Tuning a nanobody against a Vibrio DUF4144 protein

The starting design is a 124-residue nanobody that rests against a DUF4144 family protein from Vibrio, mainly through its CDR2 and CDR3 loops. All structures here are models, and the effects on binding are computed estimates that no experiment has tested.

The target, possibly one domain of the full protein: MKTINKIIWPAVIHLSGDDELISVADEDALTPLLDWRYTEQDRLMDADGRCFVLTPELGFANHSISVNEASELVQKHTFNEGQVCVTKIFFNTIKDAWRAI

The starting nanobody: QVKLEESGGGSVQTGGSLRLTCAASGRTDSIKIMGWFRQAPGKEREFVSGIVAKSGRTGYADSVKGRFTISRDNAKNTVDLQMNSLKPEDTAIYYCAAKRSYDLYMTVETMDYWGQGTQVTVSS

This is the structural model for those sequences.
């Protein structure tokens, strides 16, 4: 892995056009997922909300998400897995949001 | 229940090609990802290739990238593995596998359904 910035774990993978998130606990968990082919719109999002392109270089995508955006992503993921929640889900940190996945 | 049946195994010389087919039957509407694993003598079963049913996204183990191609026919519920430039190291029992969850972790422990396997032998 040749990133300039160290990825802060845990992270998630968000496939463009999909509501399901893929949990990535650490670098060892990421390694087998790099066997898959990704598009330029797919993202790895770390515990600080920094977005990376899913290439072997894991280049920073010059974008970071907010905790509110992370909370919305978790809400959509939970809905897609059939876990219906009548209360909107909020997290205090992005790390806490990813841990709920 | 889902049943997976492999076909197309056999013996070839180094540099040869084989095409494996996996036919899925039963309640196949729940399958999210299909793929191939292999087990060489004395080794653990390992991931070879996978394909996501909905999107057609593919993945390959490093050892087979550029030589193997996975493809799917949704109408027939079949998945093919085209294996080119075969090496003696590719000798193994090849297993079709499928899972109902939509995550990309392809391990023996994450797969829900398995075929019985088909032998591929590559002679030097």
């Amino acid at each position: 892995m040749k990133t300039i910035n160290k990825i802060i774990w845990p992270a998630v993978i968000h496939l463009s056009g999909d509501d399901e998130l893929i949990s990535v606990a650490d670098e060892d968990a990421l390694t087998p997922l790099l066997d898959w082919r990704y598009t330029e719109q797919d993202r790895l999002m770390d515990a600080d909300g920094r977005c990376f392109v899913l290439t072997p270089e894991l280049g920073f995508a010059n974008h970071s998400i907010s905790v509110n955006e992370a909370s919305e992503l978790v809400q959509k993921h939970t809905f897609n897995e059939g876990q219906v929640c009548v209360t909107k889900i909020f997290f205090n940190t992005i790390k806490d949001a990813w841990r709920a996945i | 229940q889902v049943k997976l049946e492999e076909s197309g195994g056999g013996s070839v010389q180094t540099g040869g090609s084989l095409r494996l087919t996996c036919a899925a039957s039963g309640r196949t509407d729940s399958i999210k990802i299909m793929g191939w694993f292999r087990q060489a003598p004395g080794k653990e079963r390992e991931f070879v290739s996978g394909i996501v049913a909905k999107s057609g996204r593919t993945g390959y183990a490093d050892s087979v990238k550029g030589r193997f191609t996975i493809s799917r026919d949704n109408a027939k519920n079949t998945v093919d593995l085209q294996m080119n430039s075969l090496k003696p190291e590719d000798t193994a029992i090849y297993y079709c596998a499928a899972k109902r969850s939509y995550d990309l972790y392809m391990t023996v422990e994450t797969m829900d359904y398995w075929g019985q396997g088909t032998q591929v032998t590559v002679s030097s």

Numbering runs sequentially along each chain and follows no antibody scheme. The nanobody's I33, V52, L104 and M106 gather around the target's W36, while its T58 and Y60 form backbone hydrogen bonds with the target's R37 and D35. Nanobody R57 makes a salt bridge with target D42, and Y102 lies against the acidic target residues D18 and E20. A script picks the swaps, always in the nanobody, and each round is compared with the running best.

Round 1 tries Y105A in CDR3. The tyrosine hydrogen-bonds to the backbone of the target's S23 and leans on its A29 and L33. The swap is predicted to reduce affinity and is dropped. Alanine only grazes L33, so it probably leaves too little side chain to cover this nonpolar patch.

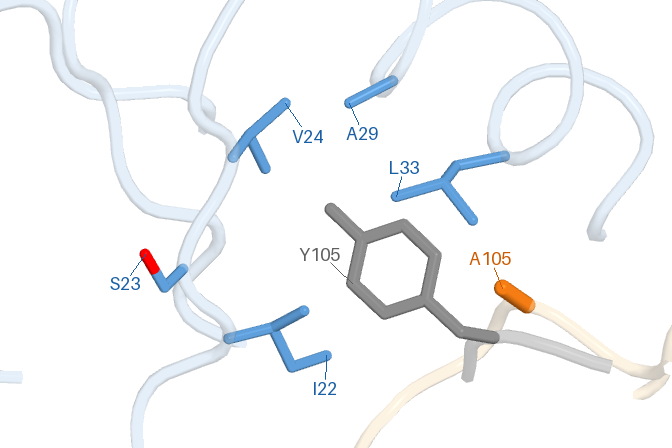
Y105A near target S23, A29 and L33, with the old side chain gray, the new one orange and target residues blue. Each close-up shows one of several predicted models, with close polar atoms joined by dashes; the text goes by what most predictions agree on, which may be fewer bonds.

Round 2 makes I51L in CDR2, where the isoleucine just brushes the target's W36. The variant is predicted to bind about as well, and the running best stays. Leucine has the same faint contact, and trading similar hydrophobic residues at the fringe seems to matter little.

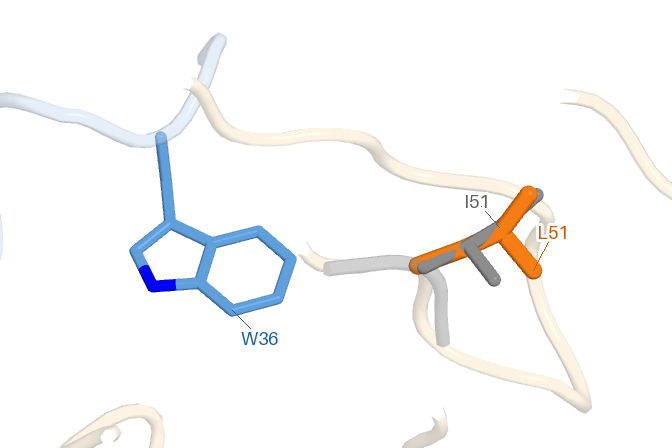
I51L beside target W36.

Round 3 tests I33F, replacing a CDR1 isoleucine that sits against the target's W36. The model rates this as likely detrimental to binding, so it is set aside. Phenylalanine still meets W36, and the contacts alone don't explain the loss. A broad ring may fit this crowded spot less comfortably.

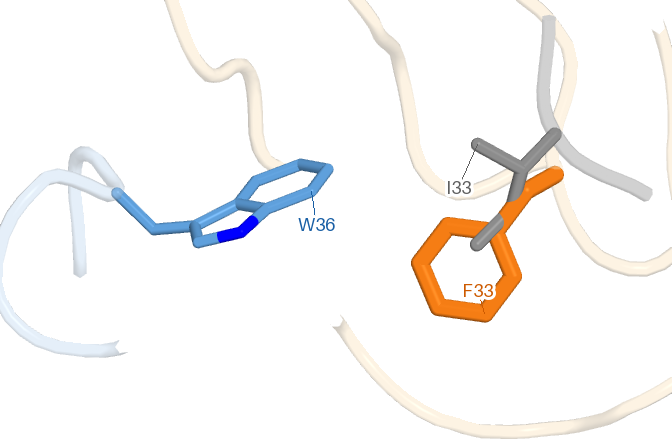
I33F beside target W36.

Round 4 brings R57K in CDR2. The arginine lies along the target's L15 and pairs with its D42. The prediction is a large loss of affinity, and arginine stays. Lysine keeps both interactions and even adds a hydrogen bond to target T39, so the contacts offer no explanation. Perhaps the site needs arginine's flat guanidinium group, which can donate hydrogen bonds in several directions, as well as its charge.

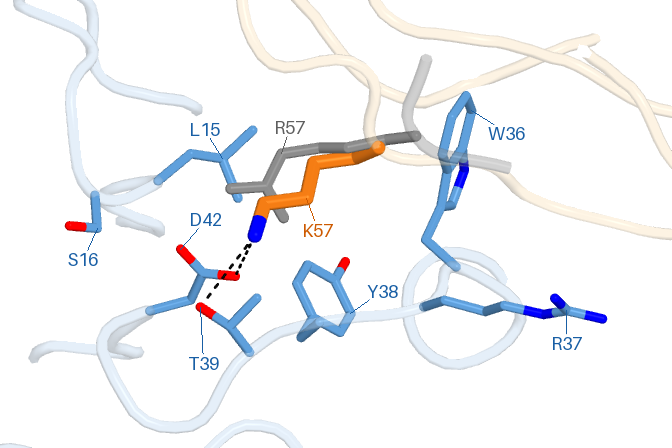
R57K among target L15, T39 and D42.

Round 5 combines Y102H and L104A in CDR3. Y102 hydrogen-bonds to the target's D18 and rests on D18 and E20. L104 nestles among target I22, W36 and Y38, with a backbone hydrogen bond to W36. The variant is predicted to bind far worse and is discarded. The model cannot place it reliably. Emptying the hydrophobic pocket around L104 is a plausible cause, though the two swaps can't be separated.

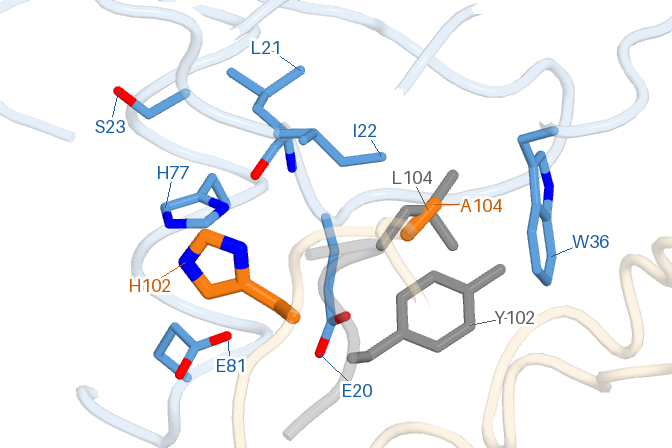
Y102H and L104A, with target E20, I22 and W36.

Round 6 tries I33T, again at the isoleucine that lies against the target's W36. Relative to the running best, this is likely very detrimental to binding in the model, and it is not kept. No dependable binding arrangement emerges. Threonine is branched like isoleucine but smaller and more polar, which may suit the tryptophan's surroundings poorly.

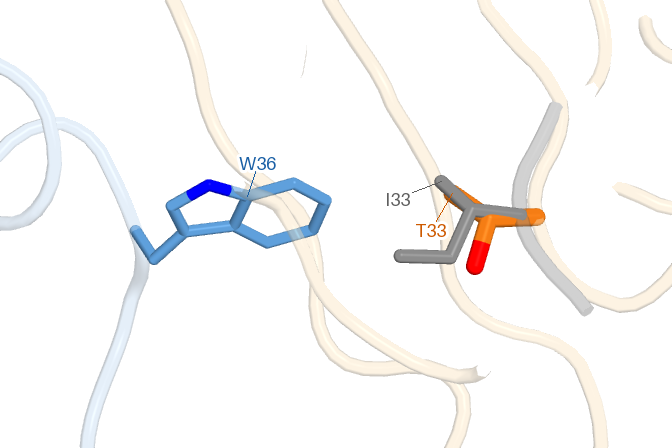
I33T near target W36, with the variant laid onto the earlier design's pose.

Round 7 makes R57S, removing the arginine that reaches the target's L15 and D42. The computed effect is a sharp drop in affinity, so the swap is rejected. The docking becomes uncertain. Serine has neither the length nor the charge for the salt bridge, and since lysine also fared badly, the site appears to want arginine specifically.

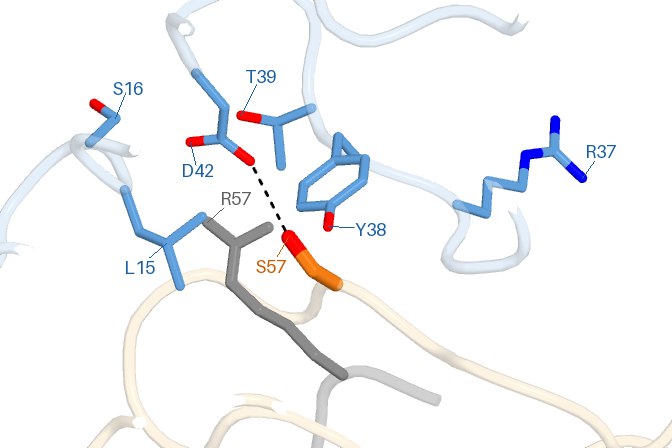
R57S with target L15, T39 and D42.

Round 8 pairs A53P with G59T in CDR2. A53 has no consistent contact with the target, and G59 only skims its D35 and W36. The variant is predicted to bind better, and both swaps enter the running best. T59 hydrogen-bonds to the backbone of D35 and presses against W36, a natural use of threonine's hydroxyl and methyl groups. P53 makes no lasting contact but may stiffen the loop. Nanobody K54 also gains a salt bridge with target D18, and R57 now touches W36. Either swap, or both, could be responsible.

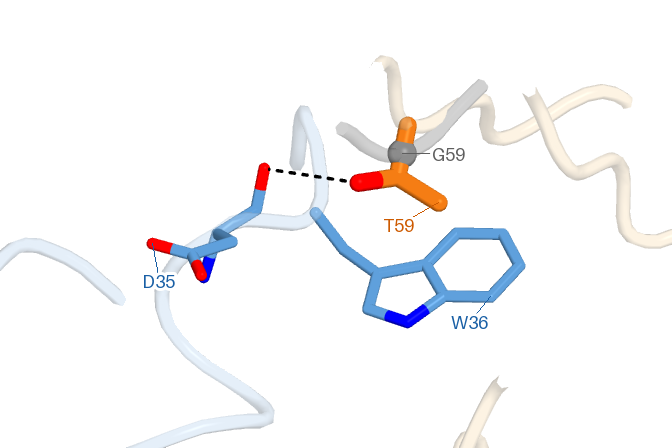
G59T beside target D35 and W36.

Round 9 tests D103S in CDR3, where the aspartate makes only glancing contact with the target's I22 and L33. The swap is expected to be detrimental to binding and is dropped. Serine has no regular contact with the target, and the salt bridges from nanobody K32 to target E20 and from K54 to D18 disappear. This suggests that D103 works indirectly, helping to hold the loops in position.

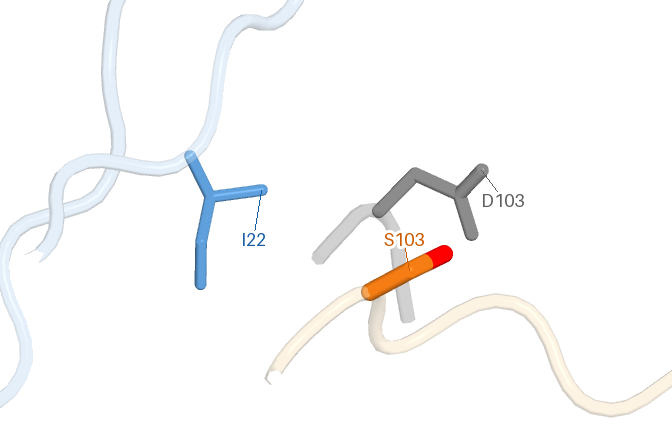
D103S near target I22.

Round 10 combines G50D in CDR2 with L104M. G50 lightly touches the target's W36, while L104 sits among its I22, L33, W36 and Y38 and keeps the backbone hydrogen bond to W36. Predicted affinity falls steeply, and neither swap survives. The model finds no convincing placement. Aspartate may force bulk and charge into a tight nonpolar space, or flexible methionine may fill the pocket less well than leucine.

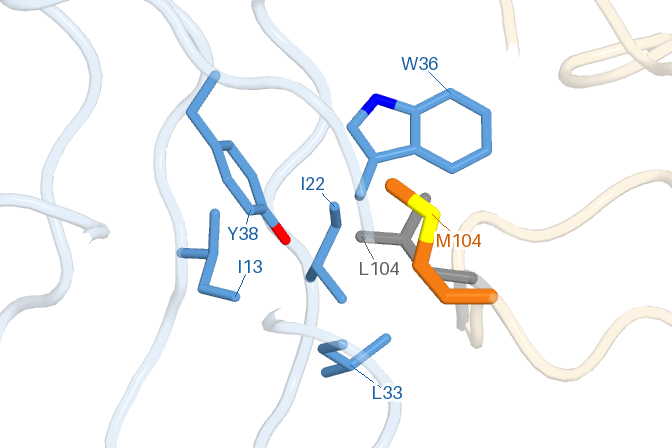
L104M with target I22, L33, W36 and Y38.

Round 11 tries Y102P. In the running best, the tyrosine hydrogen-bonds to the target's D18 and lies across D18, E20 and I22. The variant is predicted to bind better and becomes the running best. Proline rests only against E20, while nanobody S55 gains contact with target L15. Evidently the tyrosine's hydrogen bond is dispensable in the model. Removing the large ring may let the loops settle closer, or proline may steady CDR3.

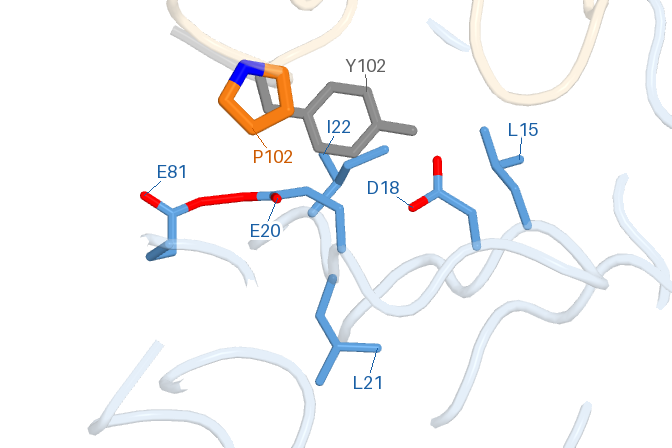
Y102P with target L15, D18, E20 and I22.

Round 12 makes P102L and Y105I together. P102 touches the target's E20, and Y105 now hydrogen-bonds to the backbone of target A29 while leaning on P32 and L33. The pair is likely beneficial for binding, by the model's estimate, and both swaps carry forward. L102 reaches E20 and I22, I105 merely grazes L33, and the contact between S55 and target L15 is lost. Leucine against the hydrophobic I22 is a plausible gain, but neither swap is tested alone. Given the alanine result, position 105 may need some bulk without needing a ring.

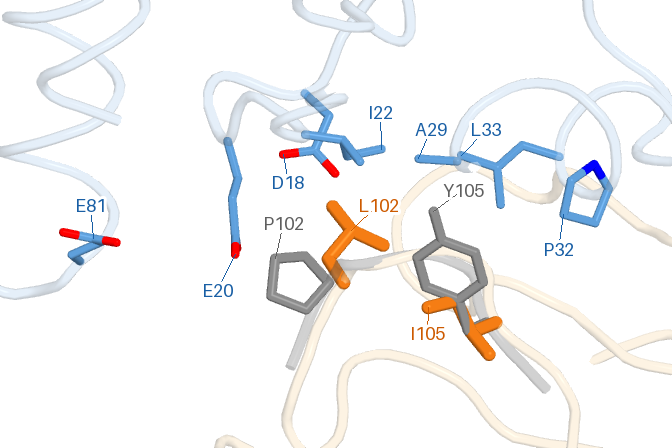
P102L and Y105I, with target E20, I22, A29, P32 and L33.

Round 13 tests T59S with L102F. T59 hydrogen-bonds to the backbone of the target's D35 and touches W36, and L102 lies against target E20 and I22. The pair is predicted to reduce affinity and is left behind. S59 still meets W36 but loses the hydrogen bond, and R57 loses its contact with W36. F102 spreads over L15, D18, E20 and I22, yet the wider footprint does not rescue the design. The missing methyl at 59 or the return of a ring at 102 could be the cause.

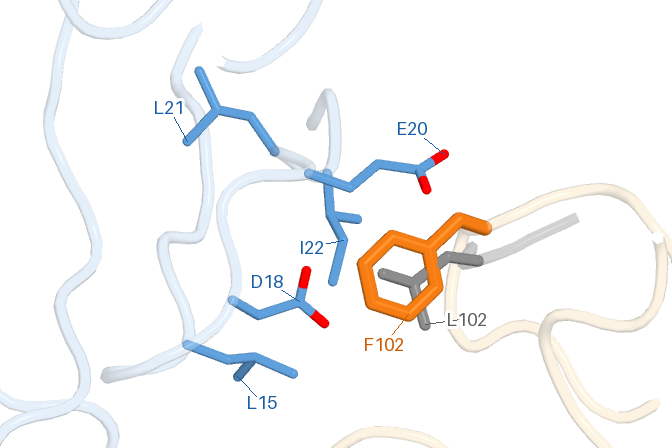
L102F with target L15, D18, E20 and I22.

Round 14 combines G50L and T58Y in CDR2. G50 brushes the target's W36, and T58 forms a backbone hydrogen bond with its R37. The variant is predicted to bind worse, so the running best stands. L50 now presses on W36, Y58 keeps the backbone bond and lies against R37, and nanobody M106 gains target P32, but R57 again loses W36. The added bulk may shift the tryptophan away from a better fit, though which swap matters is unclear.

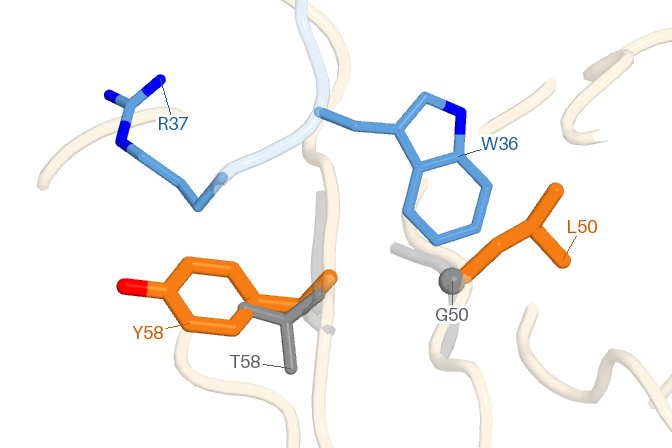
G50L and T58Y beside target W36 and R37.

Round 15 tries L102V and L104Y. L102 contacts the target's E20 and I22, while L104 fills the pocket of I22, W36 and Y38 and hydrogen-bonds to W36 through its backbone. The pair is expected to be strongly detrimental to binding and is discarded. Its position on the target is unresolved. Tyrosine may be too large for the pocket. Every variant so far that replaces L104 has fared this badly, although each also carries another swap.

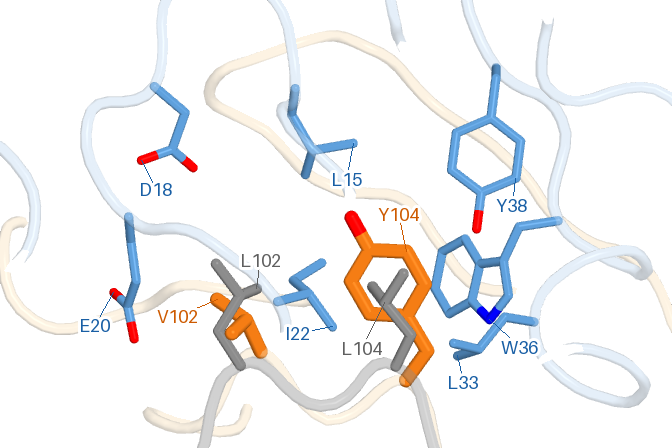
L102V and L104Y, with target E20, I22, W36 and Y38.

Round 16 pairs I33T with I51V. In the running best, both isoleucines make only faint contact with the target's W36. Affinity is predicted to fall, and neither swap is kept. T33 sits against W36 and V51 still just brushes it, so the contacts don't account for the decline. The penalty is milder than in round 6, perhaps because the interface now has more support elsewhere.

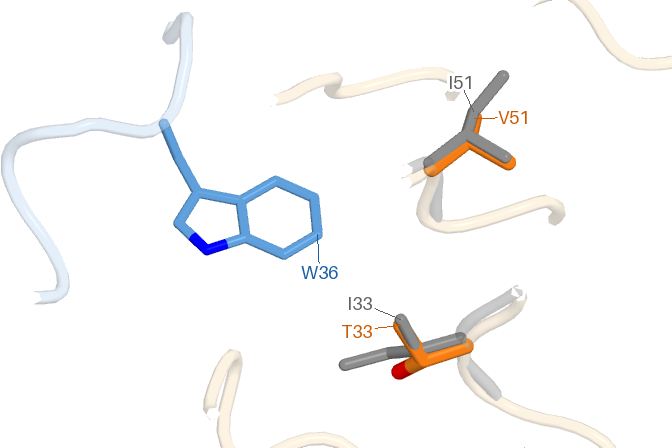
I33T and I51V beside target W36.

The best design overall is the one from round 12, which differs from the start by A53P, G59T, Y102L and Y105I. It is predicted to bind far better than the starting nanobody, and the model is confident about its interface.

Its sequence: QVKLEESGGGSVQTGGSLRLTCAASGRTDSIKIMGWFRQAPGKEREFVSGIVPKSGRTTYADSVKGRFTISRDNAKNTVDLQMNSLKPEDTAIYYCAAKRSLDLIMTVETMDYWGQGTQVTVSS

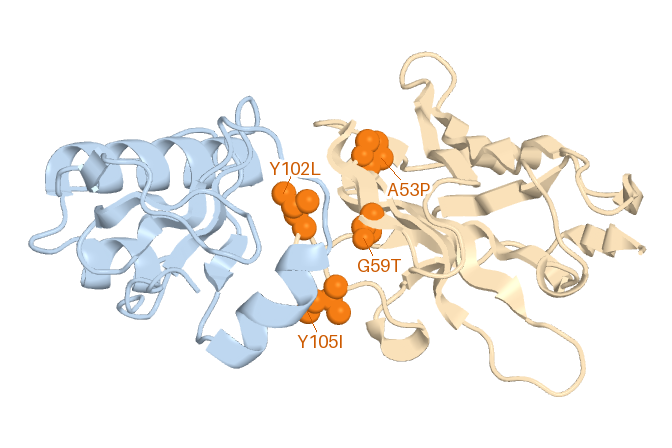
The final complex, with the target pale blue, the nanobody pale orange and the side chains that differ from the start as orange spheres.

The predictions favor a binder that fits snugly around the target's W36, as the nanobody's V52, R57, T59, L104 and M106 do. They favor leucine at 104 for the pocket of target I22, W36 and Y38, and a medium-sized nonpolar residue at 102 against E20 and I22. Threonine at 59, carried together with proline at 53, hydrogen-bonds to the backbone of target D35, while the backbone at 58 pairs with R37. The target's acidic residues are best met with positive charge: arginine specifically at 57 for D42, and lysines at 32 and 54 for E20 and D18, apparently supported by the nanobody's D103.

The same predictions argue against replacing R57 or I33, or trimming 105 to alanine. More tentatively, since those swaps came in pairs, they discourage disturbing L104 or giving G50 a side chain. Extra contacts from bulky residues are no sure gain on this surface, where the modelled preference is for modest side chains that fit closely.